The starting design is an 86-residue minibinder against a Holliday junction resolvase from Acidithiobacillus.

Target: MSGRRSRNKGSRAERELFGLLADRLGQVVTRNLSQTRDAGCDSLSVPGFAIECKRVETTFQNAWMRQAVEATHSGHEIPVVFYRQSHHPWRAAFRCSDLLNHQAYTGLAHLDLDDAATFMRERVAPC

Starting binder: MTISKNEDEYIITLKYSSNNFFEIIQQVFELLEKFPEPGESELEIDSKKREIQLIFKSSYLSEEEIKKFKNELKEFLKSKGFKIID

Backbone model:
Amino acid sequence: MSGRRSRNKGSRAERELFGLLADRLGQVVTRNLSQTRDAGCDSLSVPGFAIECKRVETTFQNAWMRQAVEATHSGHEIPVVFYRQSHHPWRAAFRCSDLLNHQAYTGLAHLDLDDAATFMRERVAPC
Amino acid sequence: MTISKNEDEYIITLKYSSNNFFEIIQQVFELLEKFPEPGESELEIDSKKREIQLIFKSSYLSEEEIKKFKNELKEFLKSKGFKIID
Repeated sequence: MSGRRSRNKGSRAERELFGLLADRLGQVVTRNLSQTRDAGCDSLSVPGFAIECKRVETTFQNAWMRQAVEATHSGHEIPVVFYRQSHHPWRAAFRCSDLLNHQAYTGLAHLDLDDAATFMRERVAPC
Repeated sequence: MTISKNEDEYIITLKYSSNNFFEIIQQVFELLEKFPEPGESELEIDSKKREIQLIFKSSYLSEEEIKKFKNELKEFLKSKGFKIID
């Protein structure tokens, strides 16, 4: 029962996240259940990003970003980990080097959902 | 701009008035490249509060070093035209 509850909670969280991202990005964000070779992420609808979704009871763990990095295949995608604890809002973690496009910057930057979406939108829409 | 300390960390809390935190983060990291002891740092960004927290492990930096960095960061951002709220 707990394993089934955990899978259902993760699936609902993913759908919630994709809806919230779609609203902010102005495009449909879908998960791809039919692909056998995802780029280590759940969303194909945001070009240039490998999105991981974590619905958890714990605080952020650096291992999640390491897993997201290992799951990218091309090195062209920016891994982003969206995470949410119960009773807390969604947050996103990026590598600082990706956020600033500069390898010398180490560490992680943690943003709320709105700020993460702003970065993603600006990165996708060259004006 | 303030400094706080947890058991293992120094935290610089930067409050700003501009709406574009990306420019501020870029300037922060430009200064960090000149600071001799960057170590691993983390950022917490809250654009609704217009706050950026820079988080440094206290095992890598002395209190004197973090105070120096804070003062240099404040002056650097002001020289770039950013309004930093004390």

The binder's third strand pairs with a target strand through backbone hydrogen bonds, from Leu43 and Ile45 to target Leu108 and His110. Alongside, its first helix lays Phe21, Phe22, Ile25 and Phe29 on a mostly hydrophobic target patch including Cys96, Leu99, Leu100 and Leu111. Binder Glu44 and Lys48 add salt bridges. All structures and outcomes here are model predictions, so experiments could show something different.

## Mutant 1: F22I+E40H+I45K

Phe22 rests on target Leu99 and Phe119, Glu40 grazes target Thr106, and Ile45 lies against target Leu111. The predicted call on F22I+E40H+I45K: worse. No reliable pose emerges. A charge beside Leu111 is a plausible culprit, but the changes are not separated here.

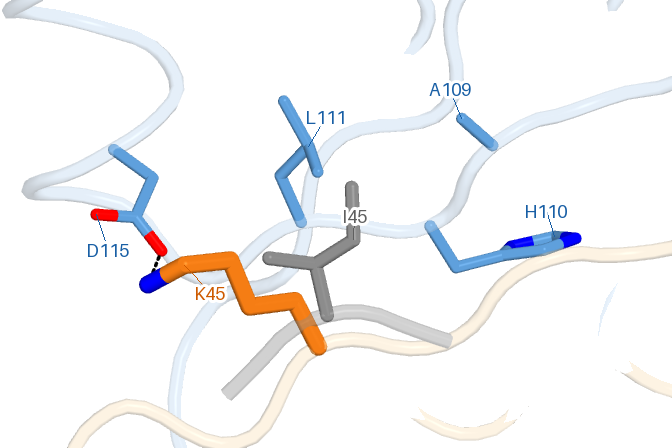
I45K near target His110 and Leu111, with the old side chain gray, the new one orange and target residues blue. Dashes in these pictures mark polar contacts in a single prediction; only those that persist from model to model count as bonds in the text.

## Mutant 2: L43M

Leu43 contacts target Cys96 and Ala109. Should L43M be made, recognition of the target is expected to stay about the same. Methionine loses Cys96 but keeps Ala109 and the strand pairing, apparently an adequate hydrophobic substitute.

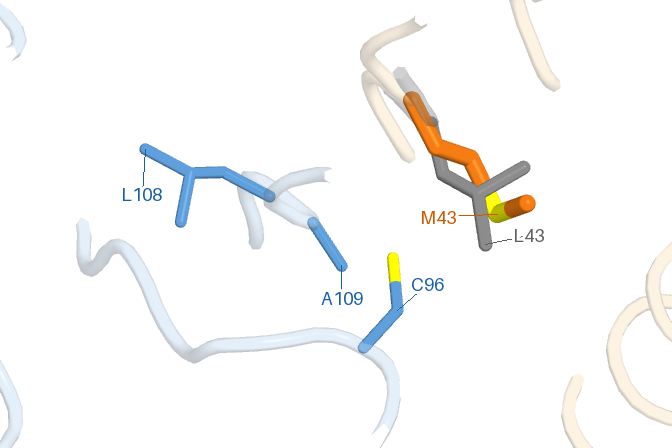
L43M with target Cys96, Leu108 and Ala109.

## Mutant 3: F22I

This time the Phe22 ring, on target Leu99 and Phe119, is replaced alone. Carrying F22I, the modelled complex appears about as stable as the running best. Isoleucine retains Leu99, and binder Gln26 now meets target Leu100, perhaps offsetting the loss of Phe119. So F22I alone does not explain mutant 1.

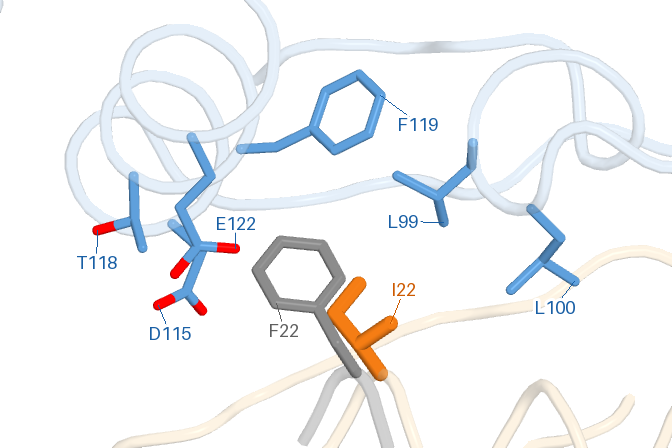
F22I with target Leu99, Leu100 and Phe119.

## Mutant 4: I25Y

Ile25 sits against target Leu100. Following I25Y, this binder is predicted to bind less tightly. The complex has no dependable pose; my guess is that tyrosine is too bulky for this spot.

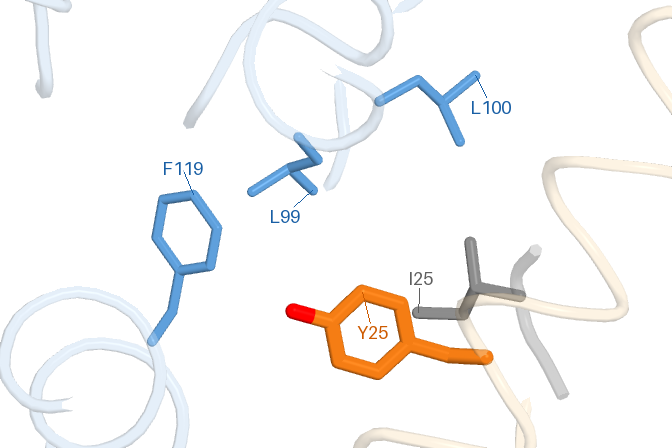
I25Y near target Leu99, Leu100 and Phe119.

## Mutant 5: E33Y+E44D

Glu33 only brushes target His102 and Tyr105, while Glu44 forms a salt bridge with target Arg91 and leans on His110. Once E33Y+E44D is introduced, the design becomes a much tighter binder in the model, and the new running best.

Tyr33 settles on target Ala104, and the shorter Asp44 keeps the salt bridge. Binder Glu30 and Glu42 gain hydrogen bonds to target Tyr105 and His110 respectively, though Leu43 leaves target Cys96. The ring plausibly extends the packed surface, but neither change can be credited alone.

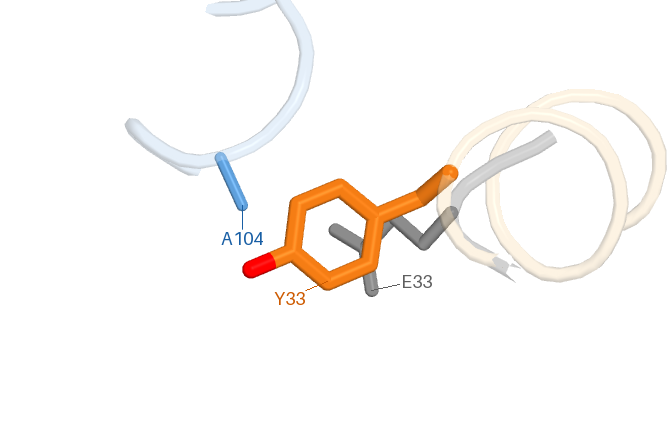
E33Y beside target Ala104, with the old binder laid onto the new pose.

## Mutant 6: F21W

Phe21 lies on target Leu111 and Asp115. Computationally, the binder carrying F21W binds favorably compared with the running best, and replaces it. Tryptophan has the same partners, so its larger ring probably just covers them more fully.

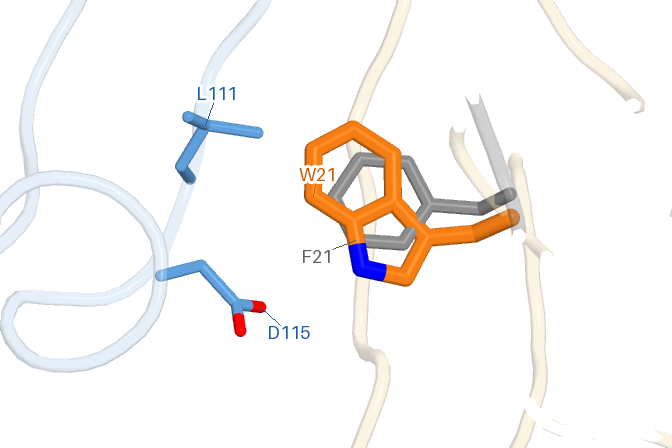
F21W against target Leu111 and Asp115.

## Mutant 7: L32H+E42N

Leu32 has no lasting target contact, and Glu42 hydrogen-bonds to target His110. The predicted call on L32H+E42N: no real difference. His32 stays unengaged, while Asn42 bonds to the backbone of target Leu108, seemingly an even trade.

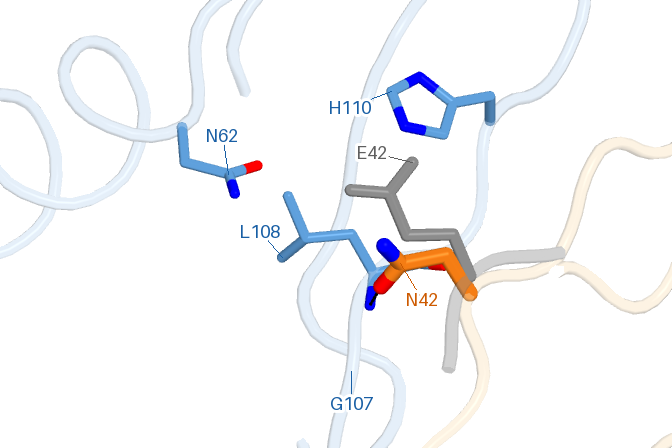
E42N with target Gly107, Leu108 and His110.

## Mutant 8: I3L+L32H+E42N

Ile3 and Leu32 make no consistent target contact; Glu42 bonds to target His110. Should I3L+L32H+E42N be made, recognition is expected to continue essentially unaltered. Asn42 again finds target Leu108, and binder Glu30 loses target Tyr105. Leu3 is a conservative swap off the interface, which likely explains its lack of effect.

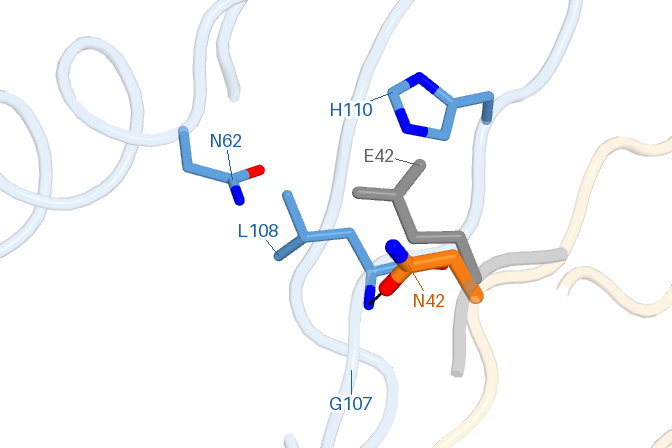
E42N in this mutant, near target Leu108 and His110.

## Mutant 9: F29K

Phe29 covers target Cys96, Leu100 and Tyr105. Carrying F29K, the modelled complex appears less stable than the running best. Lysine keeps Leu100 and Tyr105 and hydrogen-bonds to both, but misses Cys96. Binder Glu30 and Glu42 lose their hydrogen bonds too. In this setting, the new contacts apparently do not repay those losses.

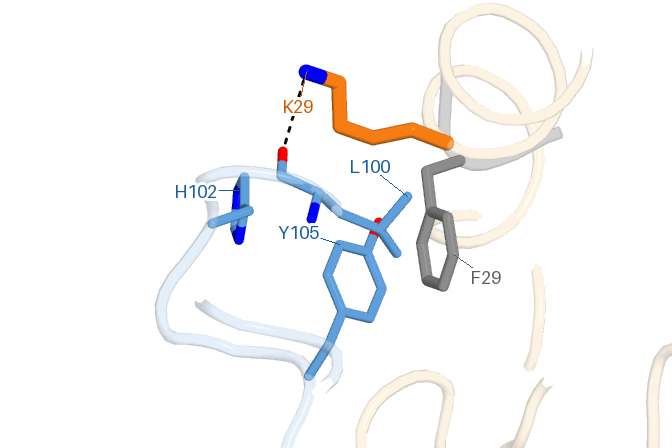
F29K with target Leu100, His102 and Tyr105, the old binder laid onto the new pose.

## Mutant 10: F22L

In the running best, Phe22 rests on target Leu99 and Leu100. Following F22L, this binder is predicted to bind less tightly. Leu22 hardly reaches either, and binder Ile45 loses a backbone bond to target Arg91. Since isoleucine was tolerated in the starting design, shape or context probably matters more than aromaticity.

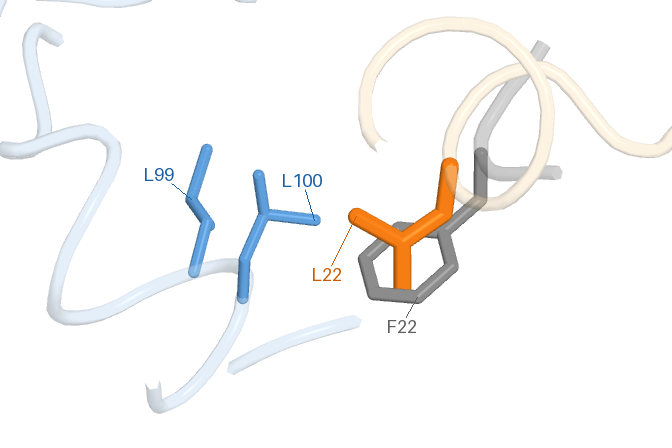
F22L with target Leu99 and Leu100.

## Mutant 11: L43G

Leu43 pairs with the target strand and touches target Ala109. Once L43G is introduced, the design becomes a weaker binder in the model. The backbone bonds survive, but the Ala109 packing goes, as does binder Ile25's contact with target Leu100. Unlike methionine, glycine presumably leaves a gap and loosens the strand.

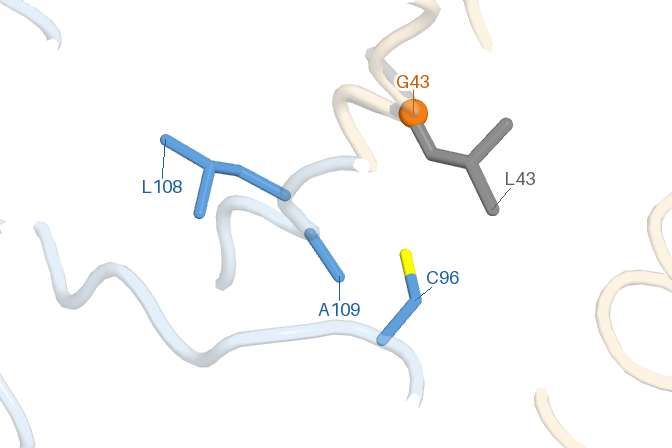
L43G with target Cys96, Leu108 and Ala109.

## Mutant 12: I25L+F29K+L43M

Ile25 touches target Leu100, Phe29 covers target Cys96, Leu100 and Tyr105, and Leu43 meets target Ala109. Computationally, the binder carrying I25L+F29K+L43M binds very unfavorably compared with the running best.

The pose shifts. Met43 spreads onto Cys96, Leu100 and Tyr105, Lys29 keeps only Leu100 of its old partners, and Leu25 makes just glancing contact. Binder Phe22 leaves target Leu99 and Leu100 for Phe119. Changing these neighbors together may unseat the helix.

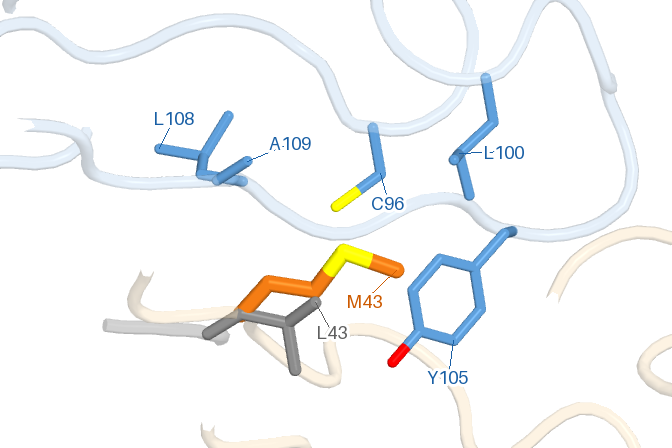
L43M with target Cys96, Leu100, Tyr105 and Ala109.

## Mutant 13: L32H+K57P

Neither Leu32 nor Lys57 regularly touches the target. The predicted call on L32H+K57P: worse. Their replacements do not touch it either, so contacts offer no explanation. With His32 tolerated in earlier mutants, I suspect proline disturbs the binder's fourth strand.

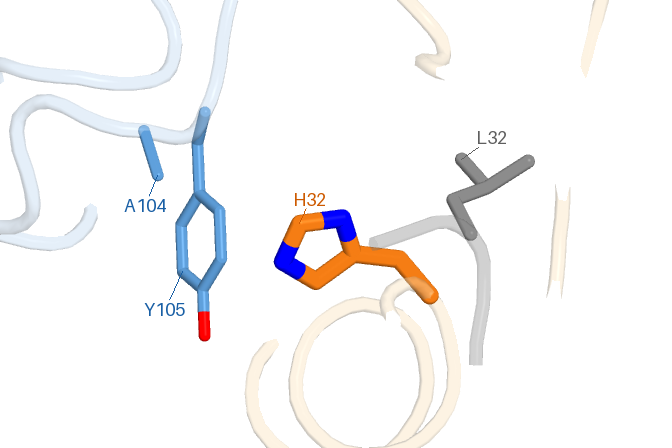
L32H with target Ala104 and Tyr105.

## Mutant 14: F29K+L32H+E42N

Phe29 sits on target Cys96, Leu100 and Tyr105, Leu32 has no stable partner, and Glu42 bonds to target His110. Should F29K+L32H+E42N be made, recognition is expected to improve. This becomes the running best.

Lys29 now keeps all of phenylalanine's packing partners and hydrogen-bonds to the backbone of target Thr106. Binder Glu40 also bonds to Thr106, and Asn42 to the backbone of target Leu108. F29K alone was predicted to hurt and L32H+E42N to be neutral, so the gain depends on the combination. Perhaps the accompanying changes let lysine lay its hydrocarbon stem across the patch while its amine reaches the loop.

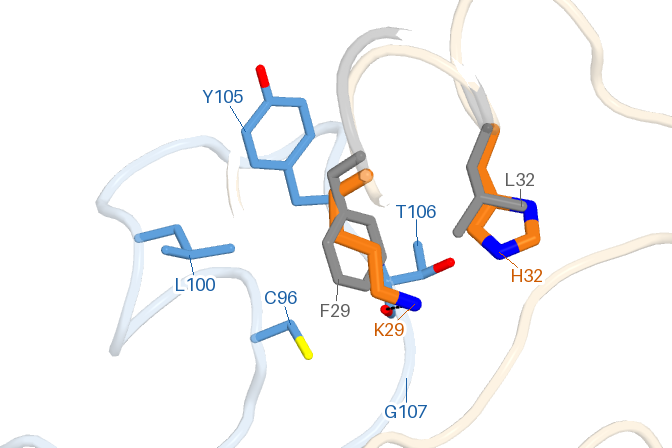
F29K and L32H with target Cys96, Leu100, Tyr105 and Thr106.

## Mutant 15: F22M+Q26M

Phe22 contacts target Leu99 and Leu100, and Gln26 also touches Leu100. Carrying F22M+Q26M, the modelled complex appears about as stable as the running best. Met22 holds both leucines, and Met26 turns to target Tyr105. Flexible methionine seems able to preserve the packing that leucine lost at position 22.

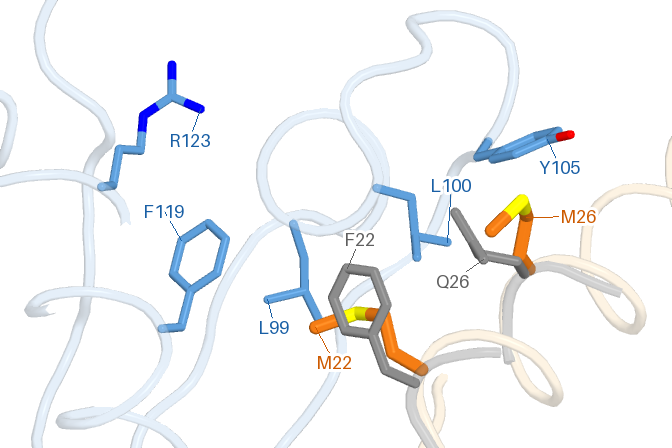
F22M and Q26M with target Leu99, Leu100 and Tyr105.

## Mutant 16: E30D

Glu30 hydrogen-bonds to target Tyr105. Following E30D, this binder is predicted to bind about as tightly as the running best. Aspartate makes the same bond, suggesting either length will do.

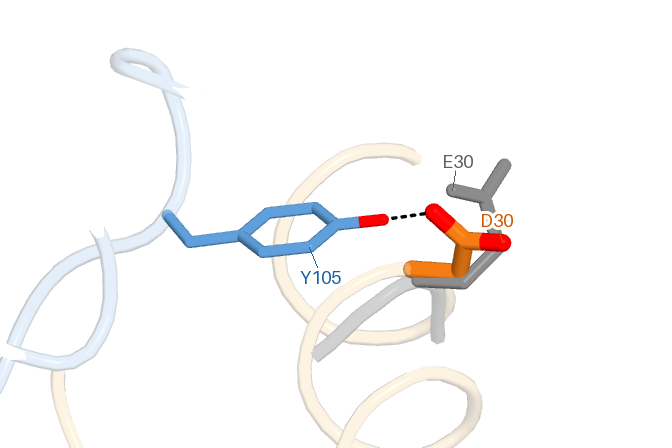
E30D beside target Tyr105.

## Mutant 17: I25Q+I45Q+K48Q

Ile25 and Ile45 lie on target Leu100 and Leu111 respectively, while Lys48 forms salt bridges with target Asp112 and Asp114. Once I25Q+I45Q+K48Q is introduced, the design becomes a far weaker binder in the model. No trustworthy pose remains. Making hydrophobic contacts polar and removing a complementary charge could each contribute.

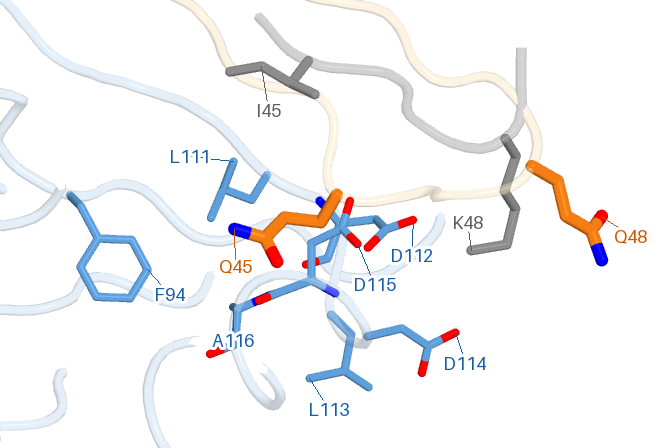
I45Q and K48Q near target Leu111, Asp112 and Asp114, with the variant laid onto the earlier design's pose.

## The resulting design

The overall best is mutant 14, which carries F21W+F29K+L32H+E33Y+E42N+E44D relative to the start. Its predicted binding is far better, and its interface is modelled with confidence.

Final binder: MTISKNEDEYIITLKYSSNNWFEIIQQVKELHYKFPEPGESNLDIDSKKREIQLIFKSSYLSEEEIKKFKNELKEFLKSKGFKIID

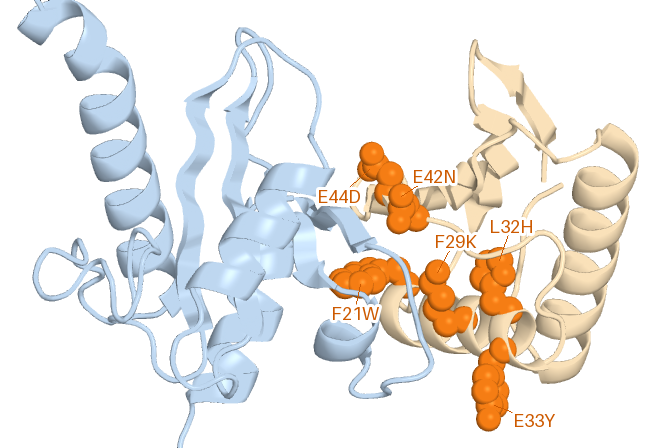
The final complex, target pale blue and binder pale orange, with side chains that differ from the start as orange spheres.

## What this target wants

The predictions favor a strand paired with target Leu108 and His110, with leucine or methionine at binder position 43 and isoleucine retained at 45. On the binder helix, they favor tryptophan at 21 over target Leu111, a side chain at 22 that stays on target Leu99, and isoleucine at 25 against target Leu100. Position 29 does best when it covers target Cys96, Leu100 and Tyr105, as phenylalanine does, or lysine when accompanied by His32 and Asn42.

Around that core, the favored designs combine Tyr33 on target Ala104 with Asp44 facing target Arg91. They keep either acid at 30 for target Tyr105, and Lys48 beside target Asp112 and Asp114.

The predictions argue against tyrosine at 25, leucine at 22, glycine at 43 and lysine at 29 on its own. Polar residues at 25 or 45 and proline at 57 also look risky, though they appear only alongside other changes.